# Fitting a nanobody to the helical face of a DUF465 protein

The nanobody covered a mostly helical surface on a DUF465 domain-containing protein from Aeromonadaceae, where a stretch of acidic, polar and hydrophobic residues lay beside a tryptophan near the C terminus. All structures and binding changes here were computed rather than measured, with each variant judged by its predicted interface.

Target sequence: MTHTLAEEFPEHAEHITALKLNDEEFARLAREYHKVNHEIEGLEACNLPISDAEFESLKLRRLELKEQIYKGWFNGRG

Starting nanobody: QVQLQESGGGLVQAGGSLRLSCAASGNSISNYSIGWYRQAPGKEREFVAAIYINGGTFYADSVKGRFTISRDNAKNTVYLQMNSLKPEDTAVYYCASLGSGYWGQGTQVTVSS

Computed backbone of the complex, before any changes:
């Protein structure tokens, strides 16, 4: 699977593991991110029929979840 | 909402110790996972340590065994005990509420050789 949170935030990979175990809000968002990413990659791998708008909506949702996770836990201001 | 204020920074010789405080107001510190971050001049901000709501902790490799994070709910404060300090620990240290993104203003730590 590509686009895992650890691949998207390689500098935070160990912290992601700790957060999944210890921070319920993070764990919920990480599960939602995984579900959306898994759906996107399943559609890509099987080339299943879905409208362009529906597929783009899934990709936008994945980006929104990544951005929410970044802002809340990994703030890259520096 | 919570306001966070760091204190306890200063100048210390290599091998020395400091304790940083992250005092919370406006809400109980026990409602937040709290992380410490640091930023040296010209470098990206980096994670140092966290204490989660459930009491679990996590440390960056560069500070494991030297730094200890703790929480005192009665004082509404998270502490970072920094031992065996090295010049490379020199930075502005920030505390932040994880998830909600409330940040303190930072406290300077300078470790001289």

Numbering is sequential along each chain and follows no antibody scheme. At the start, the nanobody's CDR2 loop covered target E14, H15, A18, L19 and N22, CDR1 reached target D23, and CDR3 met target G72 and W73. From the framework, Y37 hydrogen-bonded to the backbone of target W73, F47 rested on target H15, and R45 lay against the like-charged target R77. All mutations were in the nanobody, each set made on the best design so far.

## Trial 1: Y52K and G56D

With Y52K and G56D in CDR2, predicted binding was weaker than for the starting design. Y52 had hydrogen-bonded to target H15 and lain against L19 and N22, while G56 only grazed N22. The variant could not be placed reliably, leaving its contacts unknown. A flexible, charged lysine may have been a poor substitute for a broad ring.

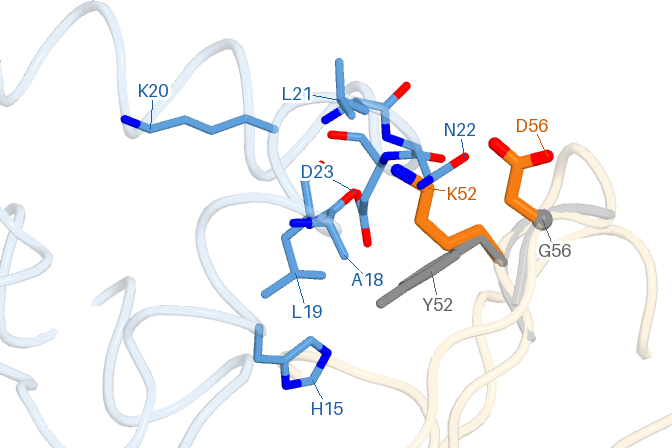
Y52K and G56D laid onto the earlier pose near target H15, L19 and N22, with old side chains gray, new ones orange and target residues blue. In every panel, a dashed line is a polar contact in that particular model; some don't hold up in repeat predictions, and the text doesn't count them.

## Trial 2: S33N and Y52D

Pairing S33N in CDR1 with Y52D also ranked lower than the start. S33 had donated a hydrogen bond to target D23. No dependable pose emerged, but aspartate at 52 would replace the ring with a negative charge near hydrophobic L19 and acidic D23 on the target, plausibly suiting neither.

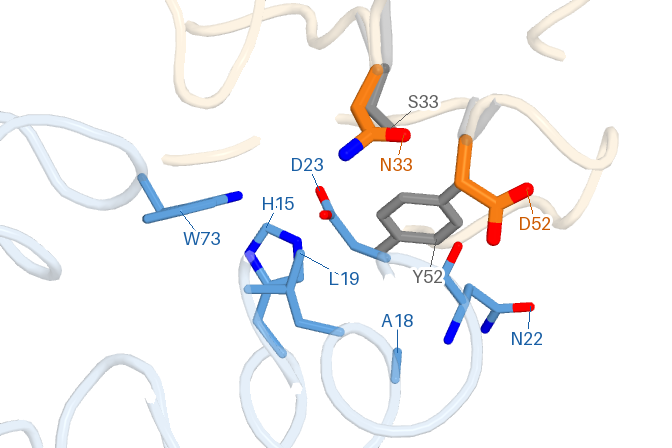
Y52D and S33N overlaid on the earlier pose, beside target L19, N22 and D23.

## Trial 3: Y52H and N54T

The CDR2 mutations Y52H and N54T weakened predicted binding. Both original residues had touched target N22, with N54 supplying a hydrogen bond. Histidine and threonine can hydrogen-bond too, but their shorter reach may have mattered. The new arrangement was too uncertain to tell.

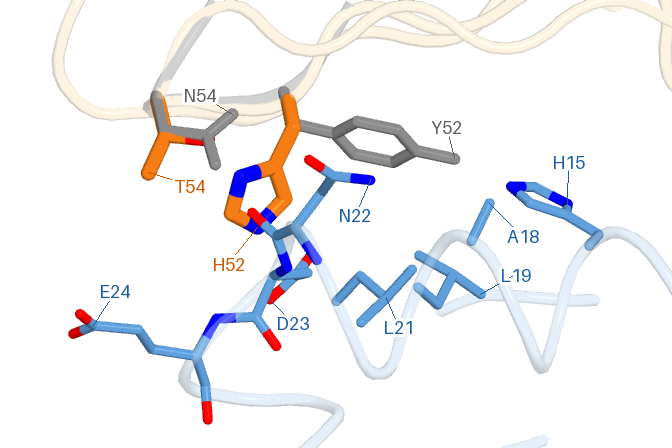
Y52H and N54T on the earlier pose, near target H15, L19 and N22.

## Trial 4: F58S, L98R and G101A

Combining F58S in CDR2 with L98R and G101A in CDR3 lowered the ranking. F58 had covered target E14, H15 and A18, L98 had leaned on target W73, and G101 had no lasting contact. Making two hydrophobic contact residues polar probably cost packing on both parts of the site, although the variant's placement was unresolved.

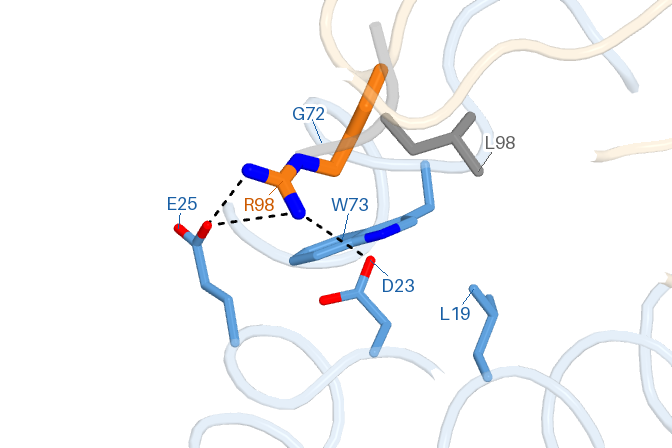
L98R with target L19, D23, E25, G72 and W73.

## Trial 5: S30A, G56D and F58N

Predicted binding fell with S30A in CDR1 plus G56D and F58N, so the starting design remained in place. S30 had no regular partner, making the CDR2 mutations likelier causes. Asparagine offers much less nonpolar surface than phenylalanine for covering target A18, and aspartate added negative charge facing an already acidic site. No trustworthy pose was available to check either idea.

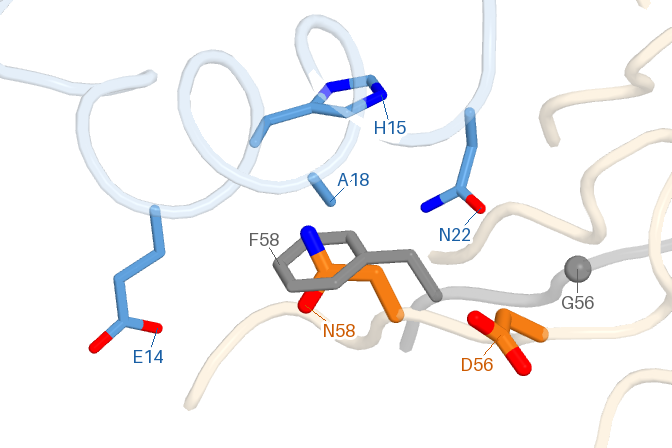
F58N and G56D with target E14, H15, A18 and N22.

## Trial 6: G99P and S100V

G99P and S100V in CDR3 made predicted binding far stronger, and both were carried forward. G99 had formed a backbone-to-backbone hydrogen bond with target G72, while S100 had no stable contact. Now V100 made that backbone bond and also pressed against G72, and P99 nestled against target E25, G72 and W73.

Proline restricts the backbone and valine favors an extended one, so the pair may have steadied the loop while adding nonpolar surface. Target G72, having no side chain, would allow a close approach. Neither mutation was tried alone, so they share the credit. Elsewhere, nanobody Y52 gained contact with target D23 but lost its hydrogen bond to H15, and nanobody S33 lost its bond to D23.

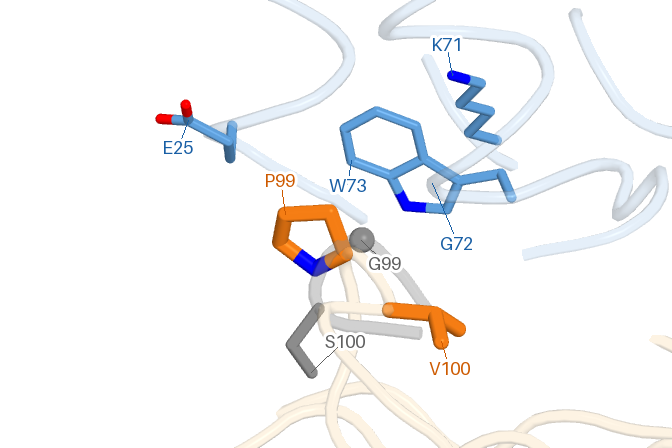
G99P and S100V with target E25, K71, G72 and W73.

## Trial 7: Y52I and P99F

Y52I with P99F ranked far below the best design so far, which now held P99 and V100. Y52 had spanned target L19, N22 and D23, and P99 had fitted against target E25, G72 and W73. Both replacements were hydrophobic, yet no convincing complex resulted, suggesting that shape mattered as well as greasiness.

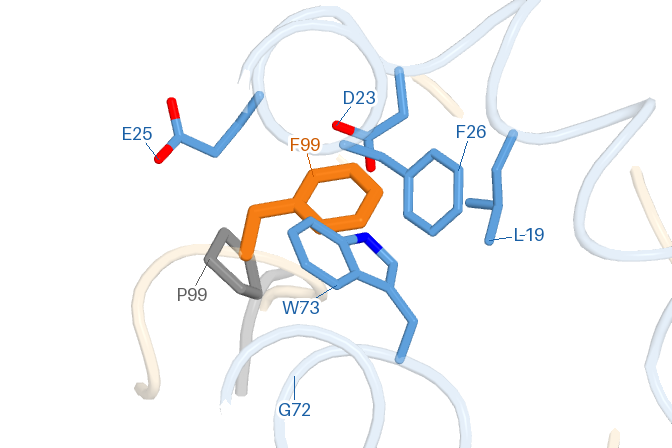
P99F superimposed on the earlier pose, by target E25, G72 and W73.

## Trial 8: F58R, P99G and V100F

Predicted binding dropped sharply with F58R, P99G and V100F. Arginine might have paired with target E14, but the pose was too doubtful to support that. The mutations removed the ring over target H15 and A18, made CDR3 more flexible again and added bulk beside target G72. Any of these could have contributed.

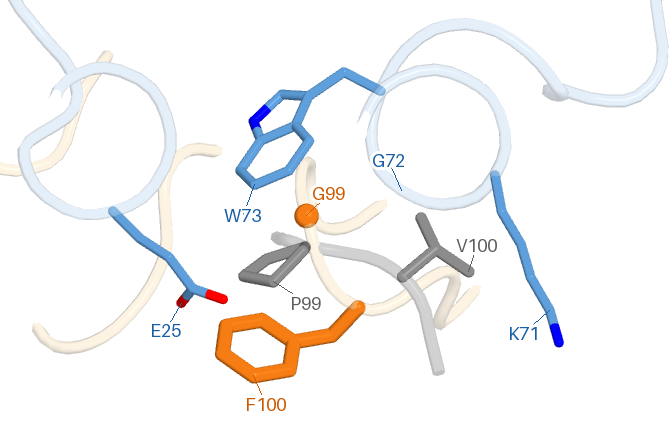
P99G and V100F beside target E25, K71, G72 and W73.

## Trial 9: Y52F, G56R and L98A

The variant carrying Y52F, G56R and L98A ranked much lower. Phenylalanine kept the ring that had met target L19, but alanine shortened the side chain facing target W73, and arginine added bulk near target N22. With three mutations and no settled pose, the value of the tyrosine hydroxyl remained open.

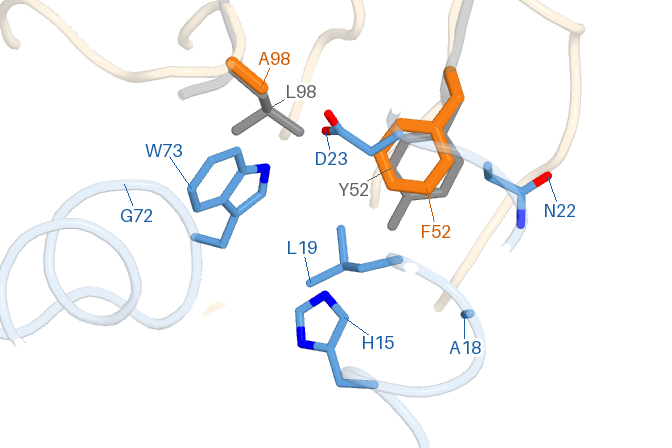
Y52F and L98A laid onto the earlier pose, near target L19, N22 and W73.

## Trial 10: Y52K and G56I

Y52K returned, this time with G56I, and predicted binding was far weaker. The new contacts could not be established. Losing the flat surface over target L19, N22 and D23 was one possible cause, and forcing a branched residue into a glycine position was another.

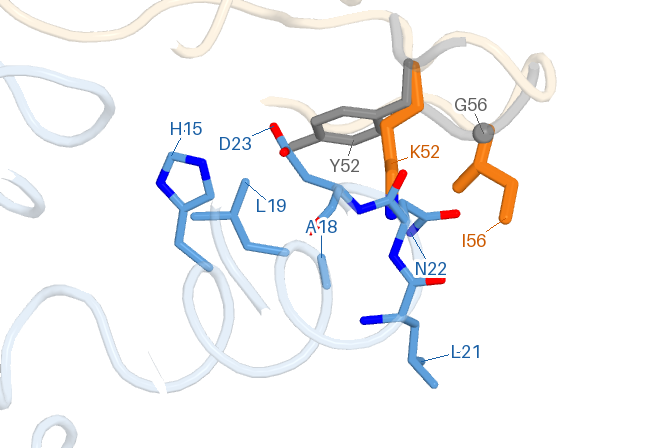
Y52K and G56I on the earlier pose, beside target L19, N22 and D23.

## Trial 11: N54H and F58L

A large fall in rank followed N54H and F58L. The N54 amide had hydrogen-bonded to target N22, a geometry that histidine may not reproduce. Leucine kept position 58 hydrophobic but lacked the flat face that had covered target E14, H15 and A18. Where either new side chain sat was unclear.

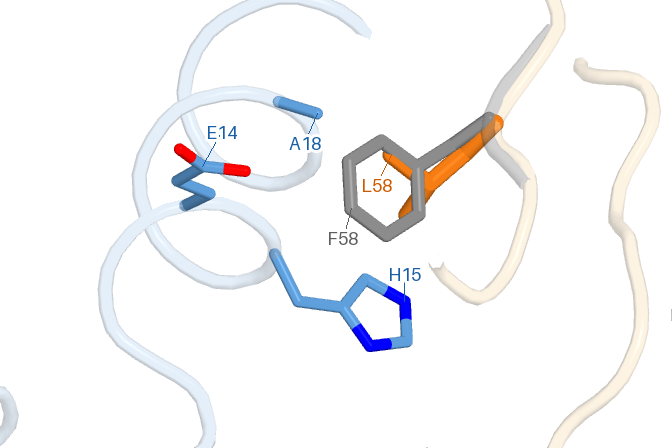
F58L overlaid on the earlier pose, against target E14, H15 and A18.

## Trial 12: G56P and P99I

G56P and P99I gave much weaker predicted binding. They constrained CDR2 where glycine had brushed target N22, and removed the compact CDR3 ring beside target G72 and W73. Either loop might have changed shape, though no reliable structure showed it.

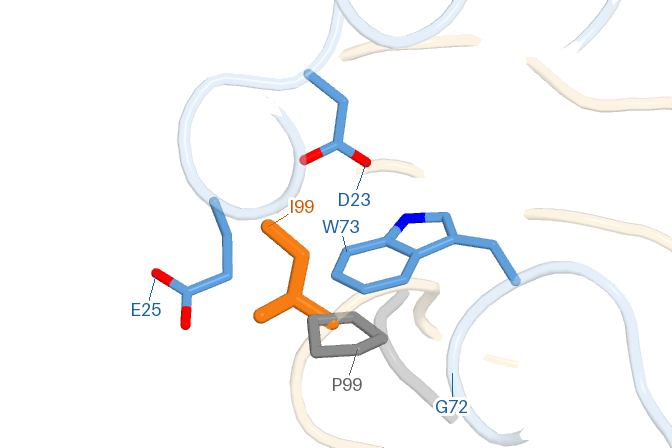
P99I on the earlier pose, with target D23, E25, G72 and W73.

## Trial 13: S28T, S33H and G101Q

S28T and S33H in CDR1, together with G101Q in CDR3, ranked higher, and all three joined the best design so far. S33 had by now only skimmed target D23, whereas H33 lay against it and hydrogen-bonded to target E24. Histidine reaches farther than serine and can donate a hydrogen bond to a carboxylate, which plausibly suited this acidic patch.

Positions 28 and 101 made no persistent contact before or after, although indirect contributions could not be excluded. Meanwhile, nanobody Y52 lost contact with target D23, and nanobody N54 kept only its hydrogen bond to target N22.

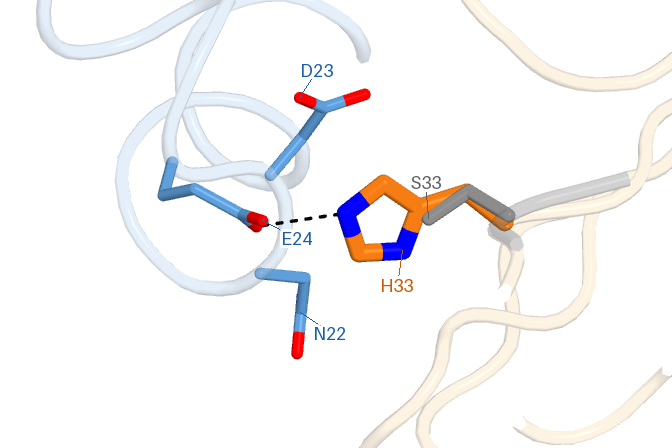
S33H with target N22, D23 and E24.

## Trial 14: N54H, G56L and F58Y

Against the updated design, N54H, G56L and F58Y greatly weakened predicted binding. Tyrosine preserved the ring that had faced target H15 and A18, so an aromatic residue there did not guarantee a fit. Its hydroxyl, or the two larger residues near target N22, may have interfered, but the pose was indeterminate.

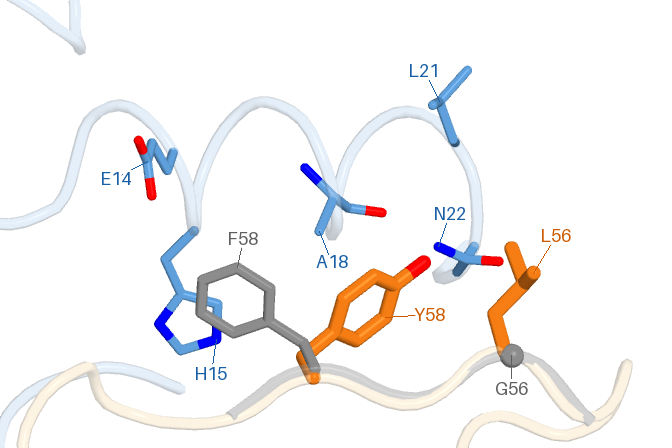
F58Y and G56L superimposed on the earlier pose, near target H15, A18 and N22.

## Trial 15: Y52N, I53T and F58I

Three CDR2 mutations, Y52N, I53T and F58I, sent the ranking far lower. I53 had made no consistent contact, but the two rings had together covered target E14, H15, A18, L19 and N22. Removing both probably stripped away much of the loop's packing, and no clear binding mode remained.

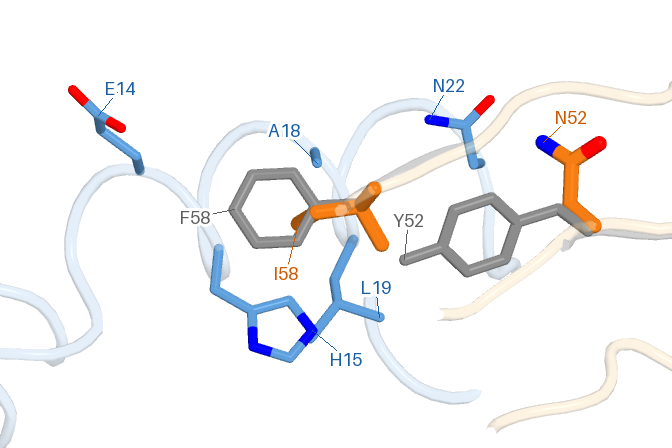
F58I and Y52N on the earlier pose, along target H15, A18, L19 and N22.

## Trial 16: H33S, F58N and P99G

Predicted binding was much weaker after H33S, F58N and P99G. The two reversions removed the histidine that had reached target E24 and the proline beside target W73, while F58N took away the ring over target A18. The variant had no credible placement, perhaps because all three CDRs lost a contact residue at once.

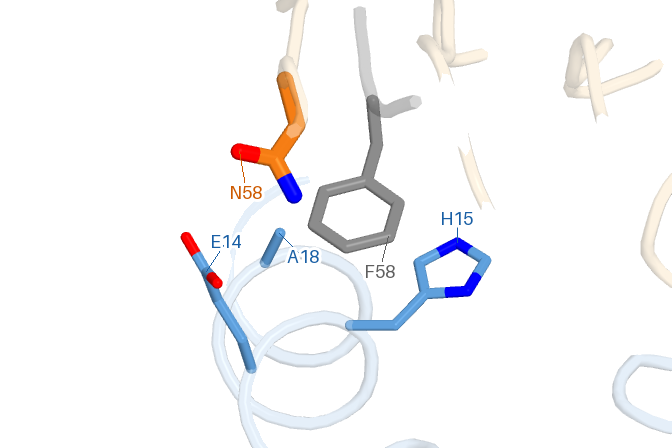
F58N beside target E14, H15 and A18.

## Trial 17: F58H and V100R

F58H plus V100R ranked far lower. Histidine offered a smaller, more polar ring to target H15 and A18. Arginine could in principle keep the backbone bond to target G72, but might not mimic valine's compact packing. The modelled complex was too uncertain to separate these effects.

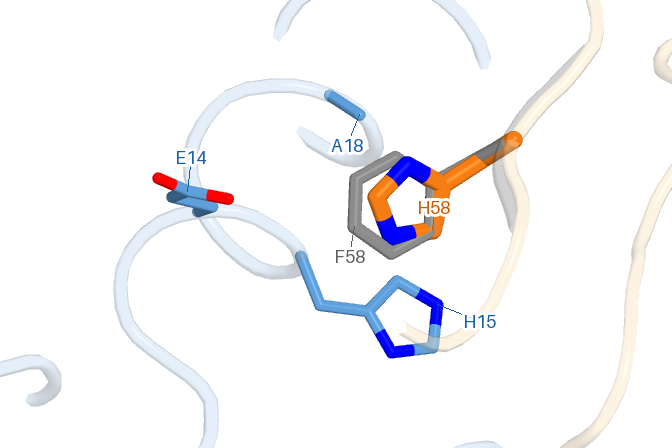
F58H laid onto the earlier pose, by target E14, H15 and A18.

## Trial 18: Y52T and N54H

With Y52T and N54H, predicted binding declined steeply, and neither was kept. Y52 had rested on target L19 and N22, and N54 had hydrogen-bonded to N22. Shrinking one side chain and enlarging the other may have spoiled that shared fit, though the new contacts were unresolved.

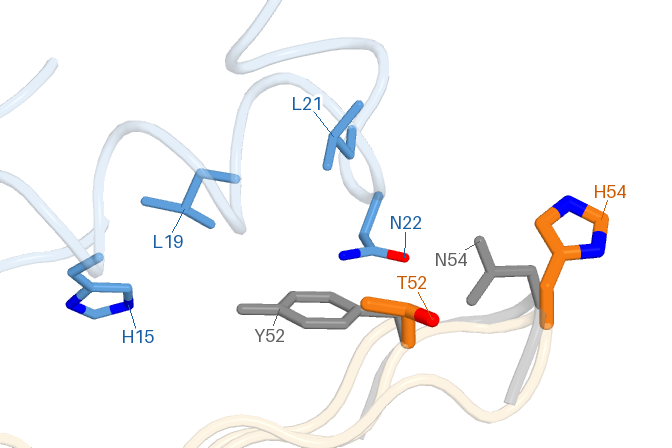
Y52T and N54H overlaid on the earlier pose, near target L19 and N22.

## The best design and what this target wants

The best design overall came from trial 13. It carried S28T, S33H, G99P, S100V and G101Q, ranked far above the start and had a confidently predicted interface.

Final nanobody: QVQLQESGGGLVQAGGSLRLSCAASGNTISNYHIGWYRQAPGKEREFVAAIYINGGTFYADSVKGRFTISRDNAKNTVYLQMNSLKPEDTAVYYCASLPVQYWGQGTQVTVSS

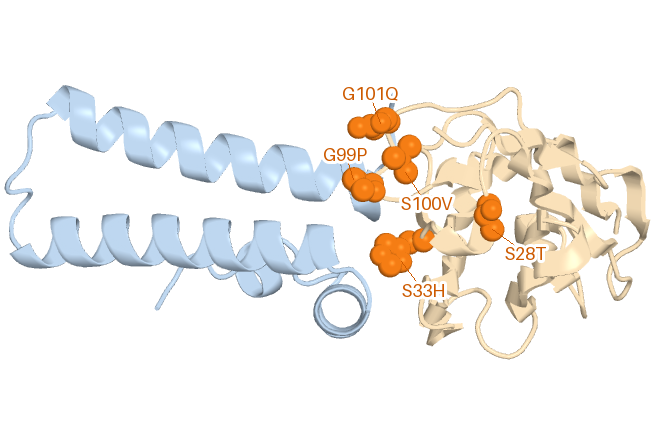
The whole final complex, with the target pale blue, the nanobody pale orange and side chains that differ from the start as orange spheres.

The predictions favored compact, nonpolar CDR3 residues around target G72 and W73: leucine at 98, proline at 99 and valine at 100, with a backbone hydrogen bond to G72. In CDR2 they favored aromatic Y52 over target L19 and N22, aromatic F58 over target E14, H15 and A18, an amide at 54 to bond with target N22, and glycine at 56. In CDR1, histidine at 33 appeared to suit target D23 and E24. Framework Y37 and F47 retained their contacts, while nanobody D61 stayed near the like-charged target E14, a possible liability that went untested.

The predictions disfavored every combination that replaced Y52, N54, G56, F58 or L98, or that changed P99 or V100 once installed, even when the substitutions looked conservative. Because mutations always came in groups, this supports preserving that set of residues without showing that each one was indispensable.